# Designing a nanobody against a BrnT family toxin

The target is a BrnT family toxin from Pseudomonadota.

Target sequence: MKIEYNQAKNQANIEERGLSFDDVVLLDWDTALIAQDMRSHDEQRFIALASLGGRLHVACYTWRGEVRRVISFRKANKREVAIYEKAINE

Starting nanobody, numbered sequentially along the chain: EVQLVESGGGLVQAGGSLGLSCSASGLDFSYATNGWYRQAPGKQREFVARILDDGRTDYADTVKGRFTISRDNAKNTVYLQMNSLKPEDTAVYYCSSYEIFKPIYWGQGTLVTVSS

The two are predicted to dock like this:
């Protein structure tokens, strides 16, 4: 899997959340819940709910050819966990 | 069961004002992006206004400065204040509710007729 990102955004995410965008490649993509974010008008953005190290995370990205450009990366909140658990039990 | 119900449509003279509301049951607007769309006879449904879950708003260029969207999360209700109405604003107005990973919900629509 190939990713790219804004270096300053990644550095801020490391400082604020302790999470590097580089770790997006380590998500469990085989069990990820992925949808297009219809709030975005200017570009197609996607949101993935996926596990990393036993904890559900949220990655926001767009496509640059076959490369994922990572926009944000964080731990999932309780509402997102509930959405994910409902989806996998259906 | 999710339901969206619009109200406030009617007949109004050009230059007049009208307020629309949309109330929901079975979902929580505080997590949603809510929108207003309209469809004139023989035309495609078009975007009018939306309010995001964080409260930011967007408007179609044709309504900017005349229409205002707002939301009261405690009442689970979204509003559209329409001022300086024109005959071209005549349409059925639909409210919508969007949250990622969930279906988009639509109301049944309310008719707004602007006479010259």
């Amino acid at each position: 899997m190939k990713i790219e990102y804004n270096q300053a955004k990644n550095q801020a995410n490391i400082e604020e959340r302790g999470l590097s965008f580089d770790d997006v490649v380590l998500l469990d993509w085989d069990t990820a819940l992925i949808a297009q974010d219809m709030r975005s008008h200017d570009e197609q953005r996607f949101i993935a709910l996926a596990s990393l190290g036993g904890r559900l995370h949220v990655a926001c990205y767009t496509w640059r050819g076959e490369v994922r450009r990572v926009i944000s990366f964080r731990k999932a909140n309780k509402r997102e966990v509930a959405i994910y658990e409902k989806a996998i039990n259906e | 069961e999710v339901q969206l119900v619009e109200s406030g449509g009617g007949l109004v003279q050009a230059g007049g004002s009208l307020g629309l509301s949309c109330s929901a049951s079975g979902l929580d607007f505080s997590y949603a992006t809510n929108g207003w769309y309209r469809q004139a006879p023989g035309k495609q449904r078009e975007f009018v206004a939306r309010i995001l879950d964080d409260g930011r708003t967007d408007y179609a260029d044709t309504v900017k400065g005349r229409f205002t969207i707002s939301r009261d999360n405690a009442k689970n209700t979204v509003y559209l204040q329409m001022n300086s109405l024109k005959p071209e604003d005549t349409a059925v107005y639909y409210c919508s509710s969007y949250e990622i990973f969930k279906p988009i919900y639509w109301g049944q629509g309310t008719l707004v007729t602007v006479s010259s």

All structures and binding effects here are predicted by computation, and none is measured.

## Trial 1: A32→Q

What happens when the binder's small A32, in CDR1, becomes a longer, polar glutamine?

Prediction: Computed binding goes down. Neither side chain makes lasting contact with the target. Elsewhere, binder D58 gains a hydrogen bond to target H41, so the contacts do not explain the decline. The starting design remains the baseline.

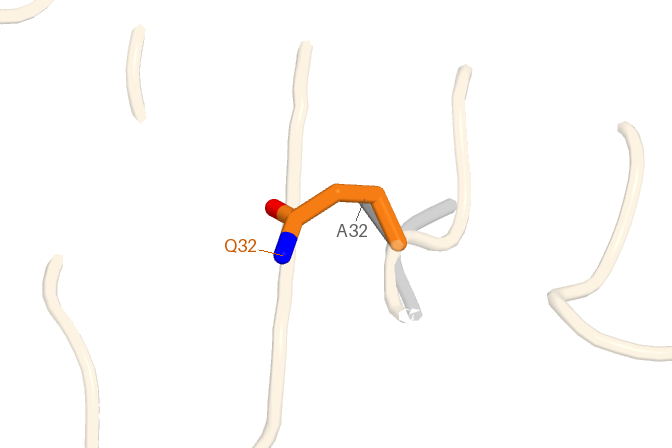
A32→Q, with the old side chain gray and the new one orange; target residues, blue in these close-ups, are too distant to appear here. In every panel, a dashed line is a polar contact in that particular model; the text counts only contacts that most of the models share.

## Trial 2: T57→I

In the binder's CDR2, does it matter if T57 trades its hydroxyl for the extra hydrocarbon of isoleucine?

Prediction: The mutation is expected to help. Neither threonine nor isoleucine steadily touches the target, so any benefit is presumably indirect. T57→I is carried into the new baseline.

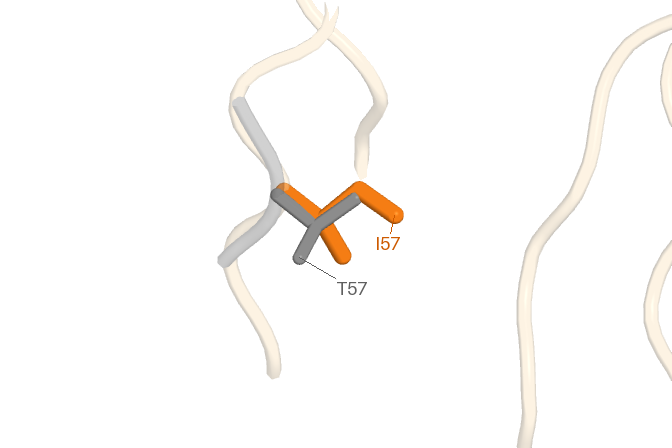
T57→I, with no target residue near enough to draw.

## Trial 3: A32→Q

With I57 in place, how does the binder respond to A32→Q in CDR1?

Prediction: Computed binding drops sharply. Where alanine has no steady contact, glutamine grazes target R79, while binder R50 stops resting against target R39. A marginal new contact may be a poor exchange for established packing. The baseline keeps A32.

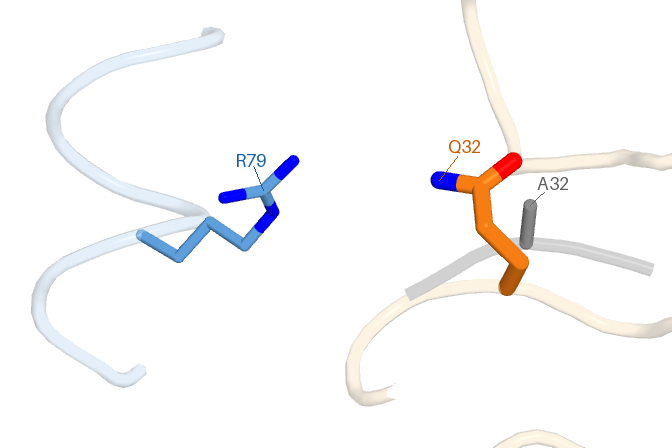
A32→Q beside target R79.

## Trial 4: R50→Y

Can an aromatic tyrosine stand in for the binder's positively charged R50 in CDR2?

Prediction: This is expected to hurt a great deal. R50 lies against target R39 and H41, hydrogen bonding to the R39 backbone and to H41. Tyrosine keeps the backbone bond and the H41 packing but gives up the rest. Binder T33 gains contact with target R39, yet binder I100 loses target D37 and binder F101 loses target I47. The rigid ring may shift how CDR3 sits, and the mutation is dropped.

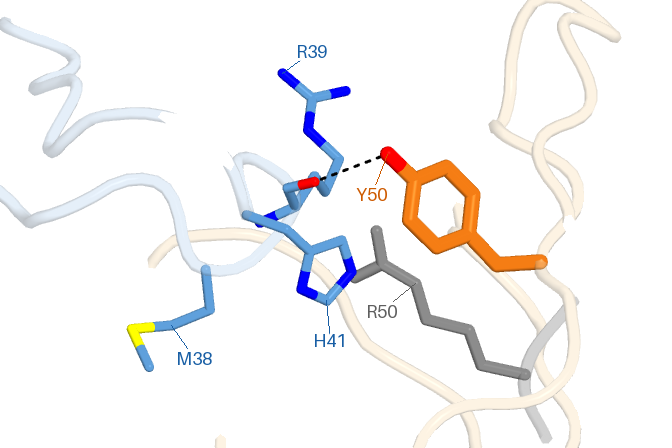
R50→Y with target M38, R39 and H41.

## Trial 5: K102→W

What if the binder's K102, in CDR3, becomes a bulky, uncharged tryptophan?

Prediction: Computed binding falls steeply. In the baseline, lysine sits near the like charge of target R79 but also leans on target I83. Tryptophan removes the charge and only brushes I83. The lysine's packing may be worth more than its repulsion costs, or the large ring may fit poorly. K102 stays.

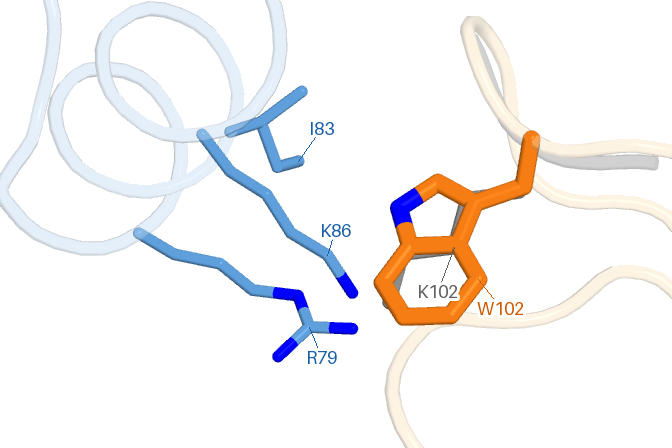
K102→W with target R79, I83 and K86.

## Trial 6: F101→W

How does enlarging the binder's CDR3 aromatic F101 to tryptophan play out?

Prediction: It is expected to hurt. Phenylalanine nestles into a hydrophobic patch formed by target L33, I34, A35, I47, L49 and I83. Tryptophan retains most of that, but loses I34 and reaches target E80. The larger ring probably overhangs the patch toward a charged neighbour. The baseline is unchanged.

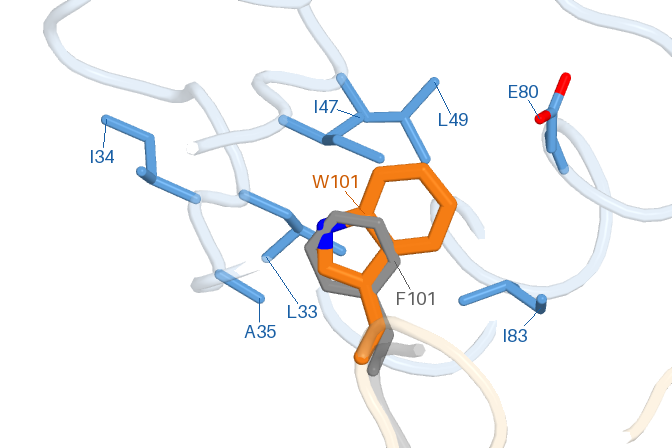
F101→W among target L33, I34, A35, I47, L49, E80 and I83.

## Trial 7: F101→S

And what if the same binder residue, F101, becomes a small, polar serine?

Prediction: Computed binding goes far down. The variant cannot be placed reliably on the target, so its contacts are unknown. Serine presumably lacks the nonpolar surface with which phenylalanine covers the patch. F101 is retained.

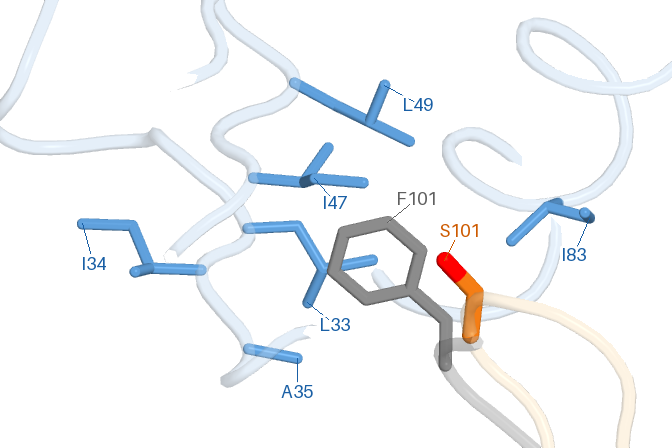
F101→S laid onto the earlier design's pose, with target L33, I34, A35, I47, L49 and I83.

## Trial 8: E99→N

What follows when the binder's acidic E99, in CDR3, becomes a shorter, neutral asparagine?

Prediction: The mutation is expected to hurt badly. E99 forms a salt bridge with target R79, which an uncharged amide cannot reproduce. That loss is a plausible cause, although the variant yields no trustworthy model of the complex. The baseline keeps E99.

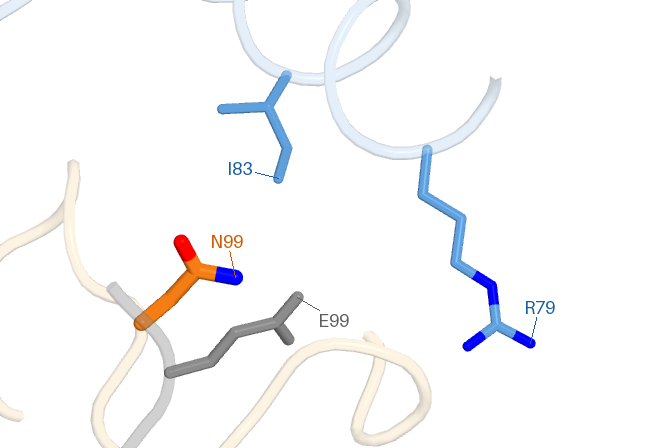
E99→N with target R79 and I83.

## Trial 9: I104→G

Does anything change if glycine removes the side chain of the binder's I104 in CDR3?

Prediction: There is a large drop in computed binding. Neither residue holds a steady contact with the target here, so the contacts offer no explanation. Glycine allows much more backbone freedom than branched isoleucine and might loosen the loop. The mutation is set aside.

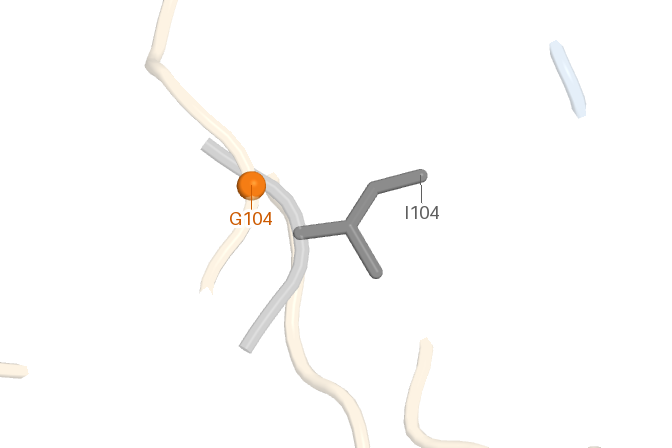
I104→G, with no target residue close enough to show.

## Trial 10: R50→Q

Back in CDR2, how does the binder fare with a neutral glutamine in place of R50?

Prediction: Computed binding goes up. Like arginine, glutamine hydrogen bonds to target H41 and the R39 backbone and lies against R39, though it no longer packs against H41. Around it, binder T33 now meets target R39, binder framework residue Y37 meets target H41, and binder I104 meets target M38. Binder D53 loses its salt bridge to target R39, and binder I100 parts from target D37.

A reasonable inference is that a shorter, flexible side chain preserves the hydrogen bonds while letting other residues approach. It also removes a positive charge near target R39. R50→Q joins T57→I in the baseline.

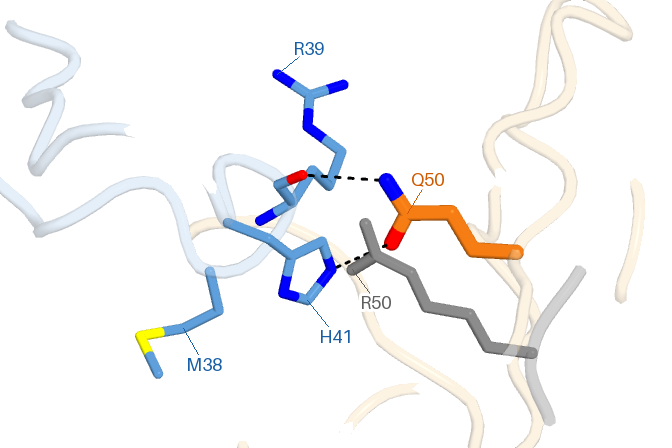
R50→Q with target M38, R39 and H41.

## Trial 11: L52→E

What does a negative charge do in place of the binder's hydrophobic L52 in CDR2?

Prediction: Glutamate is expected to hurt. Leucine only skims target R39, whereas glutamate lies against it and forms a salt bridge, so the contacts alone do not account for the result. Perhaps the ion pair fails to repay the cost of stripping water from the charges. L52 stays.

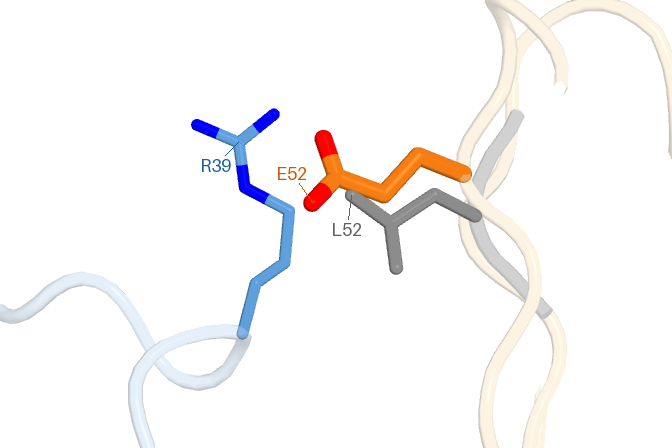
L52→E beside target R39.

## Trial 12: A32→Q

Now that the binder carries Q50 and I57, what does A32→Q do in CDR1?

Prediction: Computed binding rises. Neither residue has a lasting target contact, leaving the mechanism unclear. The mutation is expected to hurt in trial 3, whose baseline differs only at position 50, so its effect appears to depend on that residue. A32→Q enters the baseline.

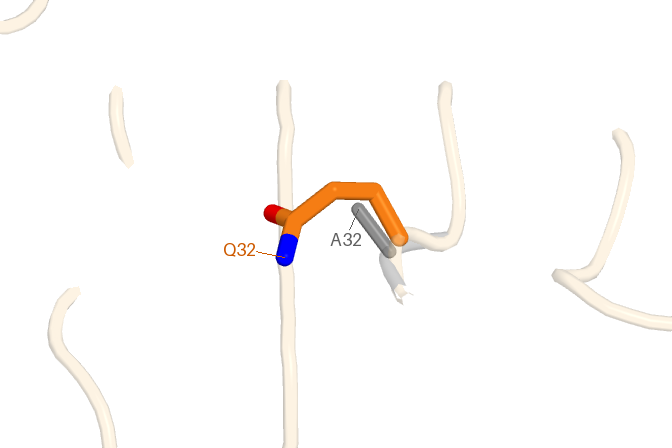
A32→Q, with no target residue within drawing range.

## Trial 13: T33→D

Next door in CDR1, what comes of turning the binder's T33 into an acidic aspartate?

Prediction: Computed binding plunges. Threonine rests against target R39, and aspartate might seem a natural partner for that arginine, but no dependable bound arrangement emerges. The site may need threonine's compact, partly nonpolar shape more than an opposite charge. The baseline stands.

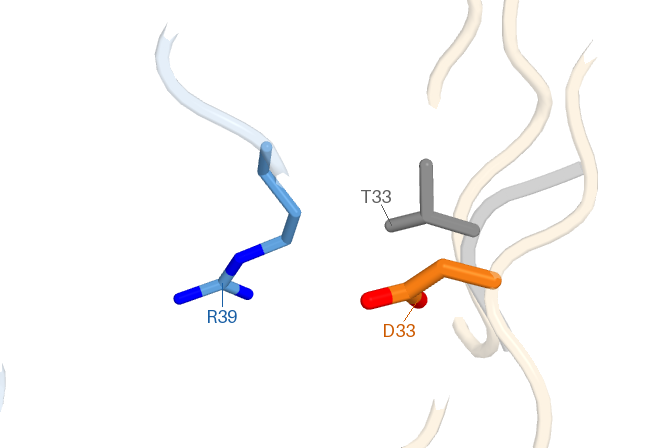
T33→D beside target R39.

## Trial 14: E99→P

How does the binder's CDR3 take to a backbone-constraining proline in place of E99?

Prediction: This is expected to hurt severely. The salt bridge to target R79 disappears, and proline makes no steady contact of its own. Binder I100 also loses target A35. Binder L52 gains packing with target R39, and binder K102 no longer sits close to target R79, but these do not compensate. Together with E99→N, this suggests that the salt bridge matters, though proline may also distort the loop. E99 is kept.

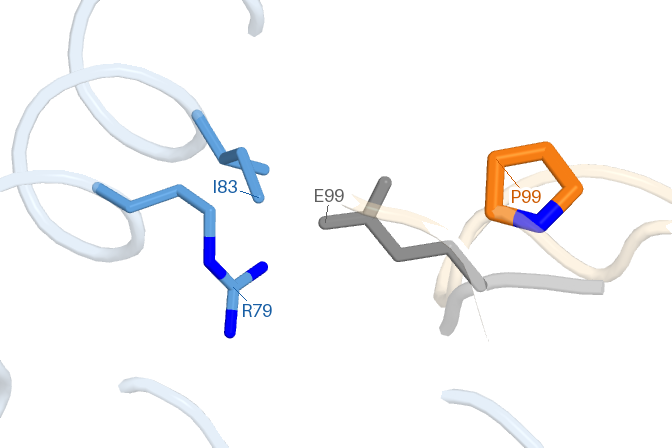
E99→P with target R79 and I83.

## Trial 15: T33→Y

What about a large aromatic tyrosine at the binder's CDR1 position T33?

Prediction: Computed binding goes down by a wide margin. The model cannot settle on a placement, so what replaces threonine's contact with target R39 is unknown. Considering both aspartate and tyrosine, the position seems to suit a small, uncharged residue. T33 remains.

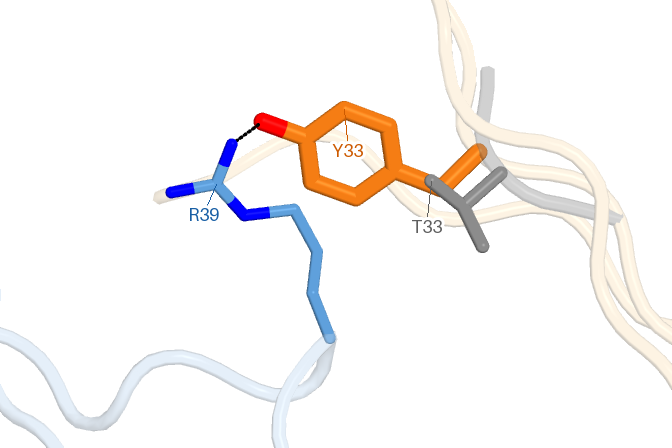
T33→Y beside target R39.

## Trial 16: Q50→D

Where does a shorter, negatively charged aspartate at the binder's Q50, in CDR2, take the design?

Prediction: The mutation is expected to hurt. Aspartate hydrogen bonds to target H41 and sits against it, but loses glutamine's backbone bond and packing with target R39. Binder Y37 also loses contact with H41. Aspartate may be too short to span R39 and H41, and its carboxylate cannot donate a hydrogen bond. The baseline keeps Q50.

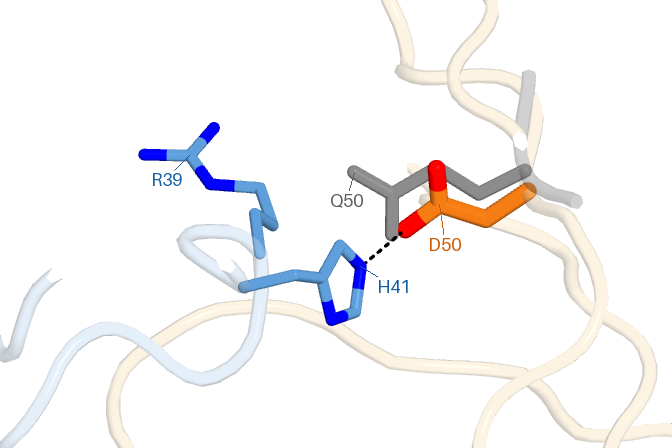
Q50→D with target R39 and H41.

## Trial 17: F101→L

Can leucine, hydrophobic but not aromatic, do the job of the binder's F101 in CDR3?

Prediction: Computed binding falls a long way. Leucine still touches target L33, A35 and L49 but no longer reaches I34, I47 or I83, and binder I100 loses target A35. Alongside serine and tryptophan, this suggests that the patch calls for a particular size and shape as well as hydrophobicity. F101 stays.

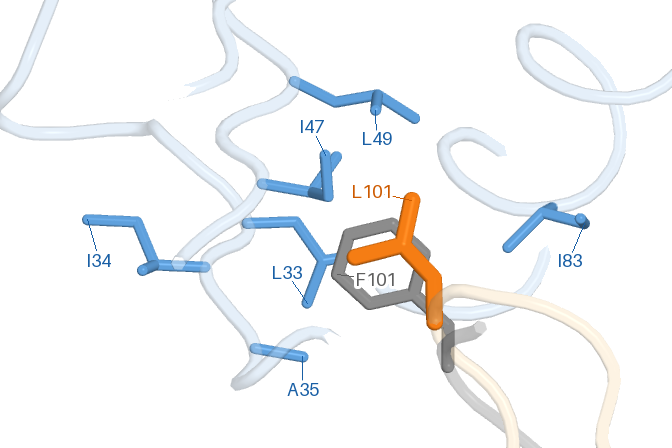
F101→L among target L33, I34, A35, I47, L49 and I83.

## Trial 18: Y98→N

What happens if the binder's Y98, in CDR3, becomes asparagine, a smaller hydrogen-bonding residue?

Prediction: It is expected to hurt greatly. Tyrosine hydrogen bonds to the backbone of target Q36 and M38 and lies along M38 and R39. Asparagine manages only a glancing contact with M38, probably for lack of reach. New packing between binder L52 and target R39 does not make up the difference, and the mutation is discarded.

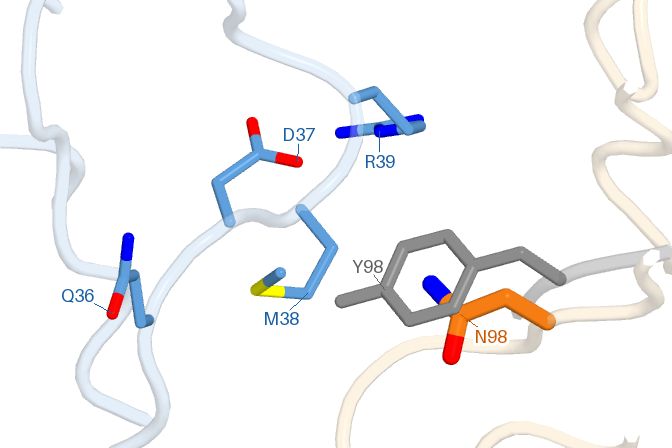
Y98→N with target Q36, D37, M38 and R39.

## Trial 19: I100→M

How does an unbranched methionine compare with the binder's branched I100 in CDR3?

Prediction: Computed binding goes down sharply. Isoleucine fits against target A35 and I47, while methionine keeps only I47. The stiffer, branched shape may fill this edge of the hydrophobic patch better. The baseline retains I100.

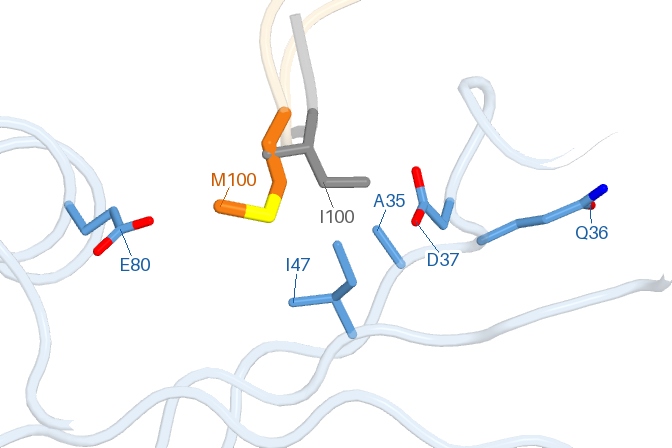
I100→M with target A35, Q36, D37, I47 and E80.

## The final design

The best design is the baseline from trial 12, carrying A32→Q + R50→Q + T57→I. Its computed binding is far above that of the starting nanobody, and its interface is modelled with confidence.

Final sequence: EVQLVESGGGLVQAGGSLGLSCSASGLDFSYQTNGWYRQAPGKQREFVAQILDDGRIDYADTVKGRFTISRDNAKNTVYLQMNSLKPEDTAVYYCSSYEIFKPIYWGQGTLVTVSS

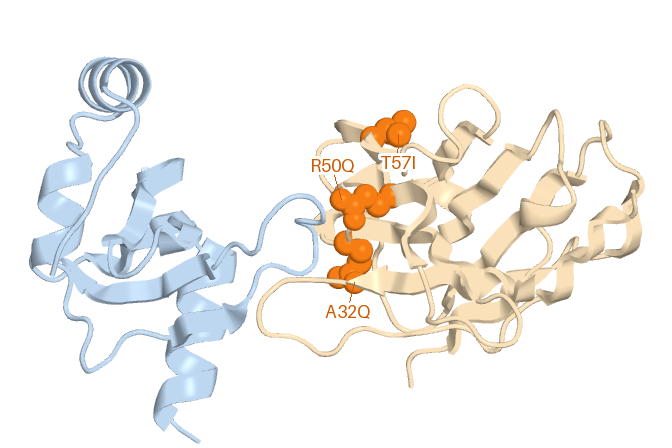
The whole final complex, with the target pale blue, the binder pale orange and the side chains that differ from the start as orange spheres.

## What this target wants from a binder

The predictions favor a closely fitted hydrophobic pair in CDR3. Binder F101 covers the patch of target L33, I34, A35, I47, L49 and I83, and branched I100 sits beside it. Phenylalanine is preferred over the larger and smaller replacements tried.

Along the target stretch from Q36 to H41, they favor side chains that can reach the backbone and hydrogen bond to it: tyrosine at binder position 98 and neutral, flexible glutamine at 50. Small, uncharged binder T33 meets target R39, while binder framework residues Y37 and F47 rest against target H41.

At the target helix, they favor acidic binder E99 paired with target R79, which binder Y31 also touches.

The predictions argue against adding acids at binder positions 33, 50 or 52 merely because target R39 is near, and against tyrosine at 33 or 50, tryptophan at 102 and glycine at 104. They also favor binder I57 and Q32, neither of which makes a steady contact in the final design. Q32 is expected to help only in the background that carries Q50, so a rejected mutation can deserve another look once the interface changes.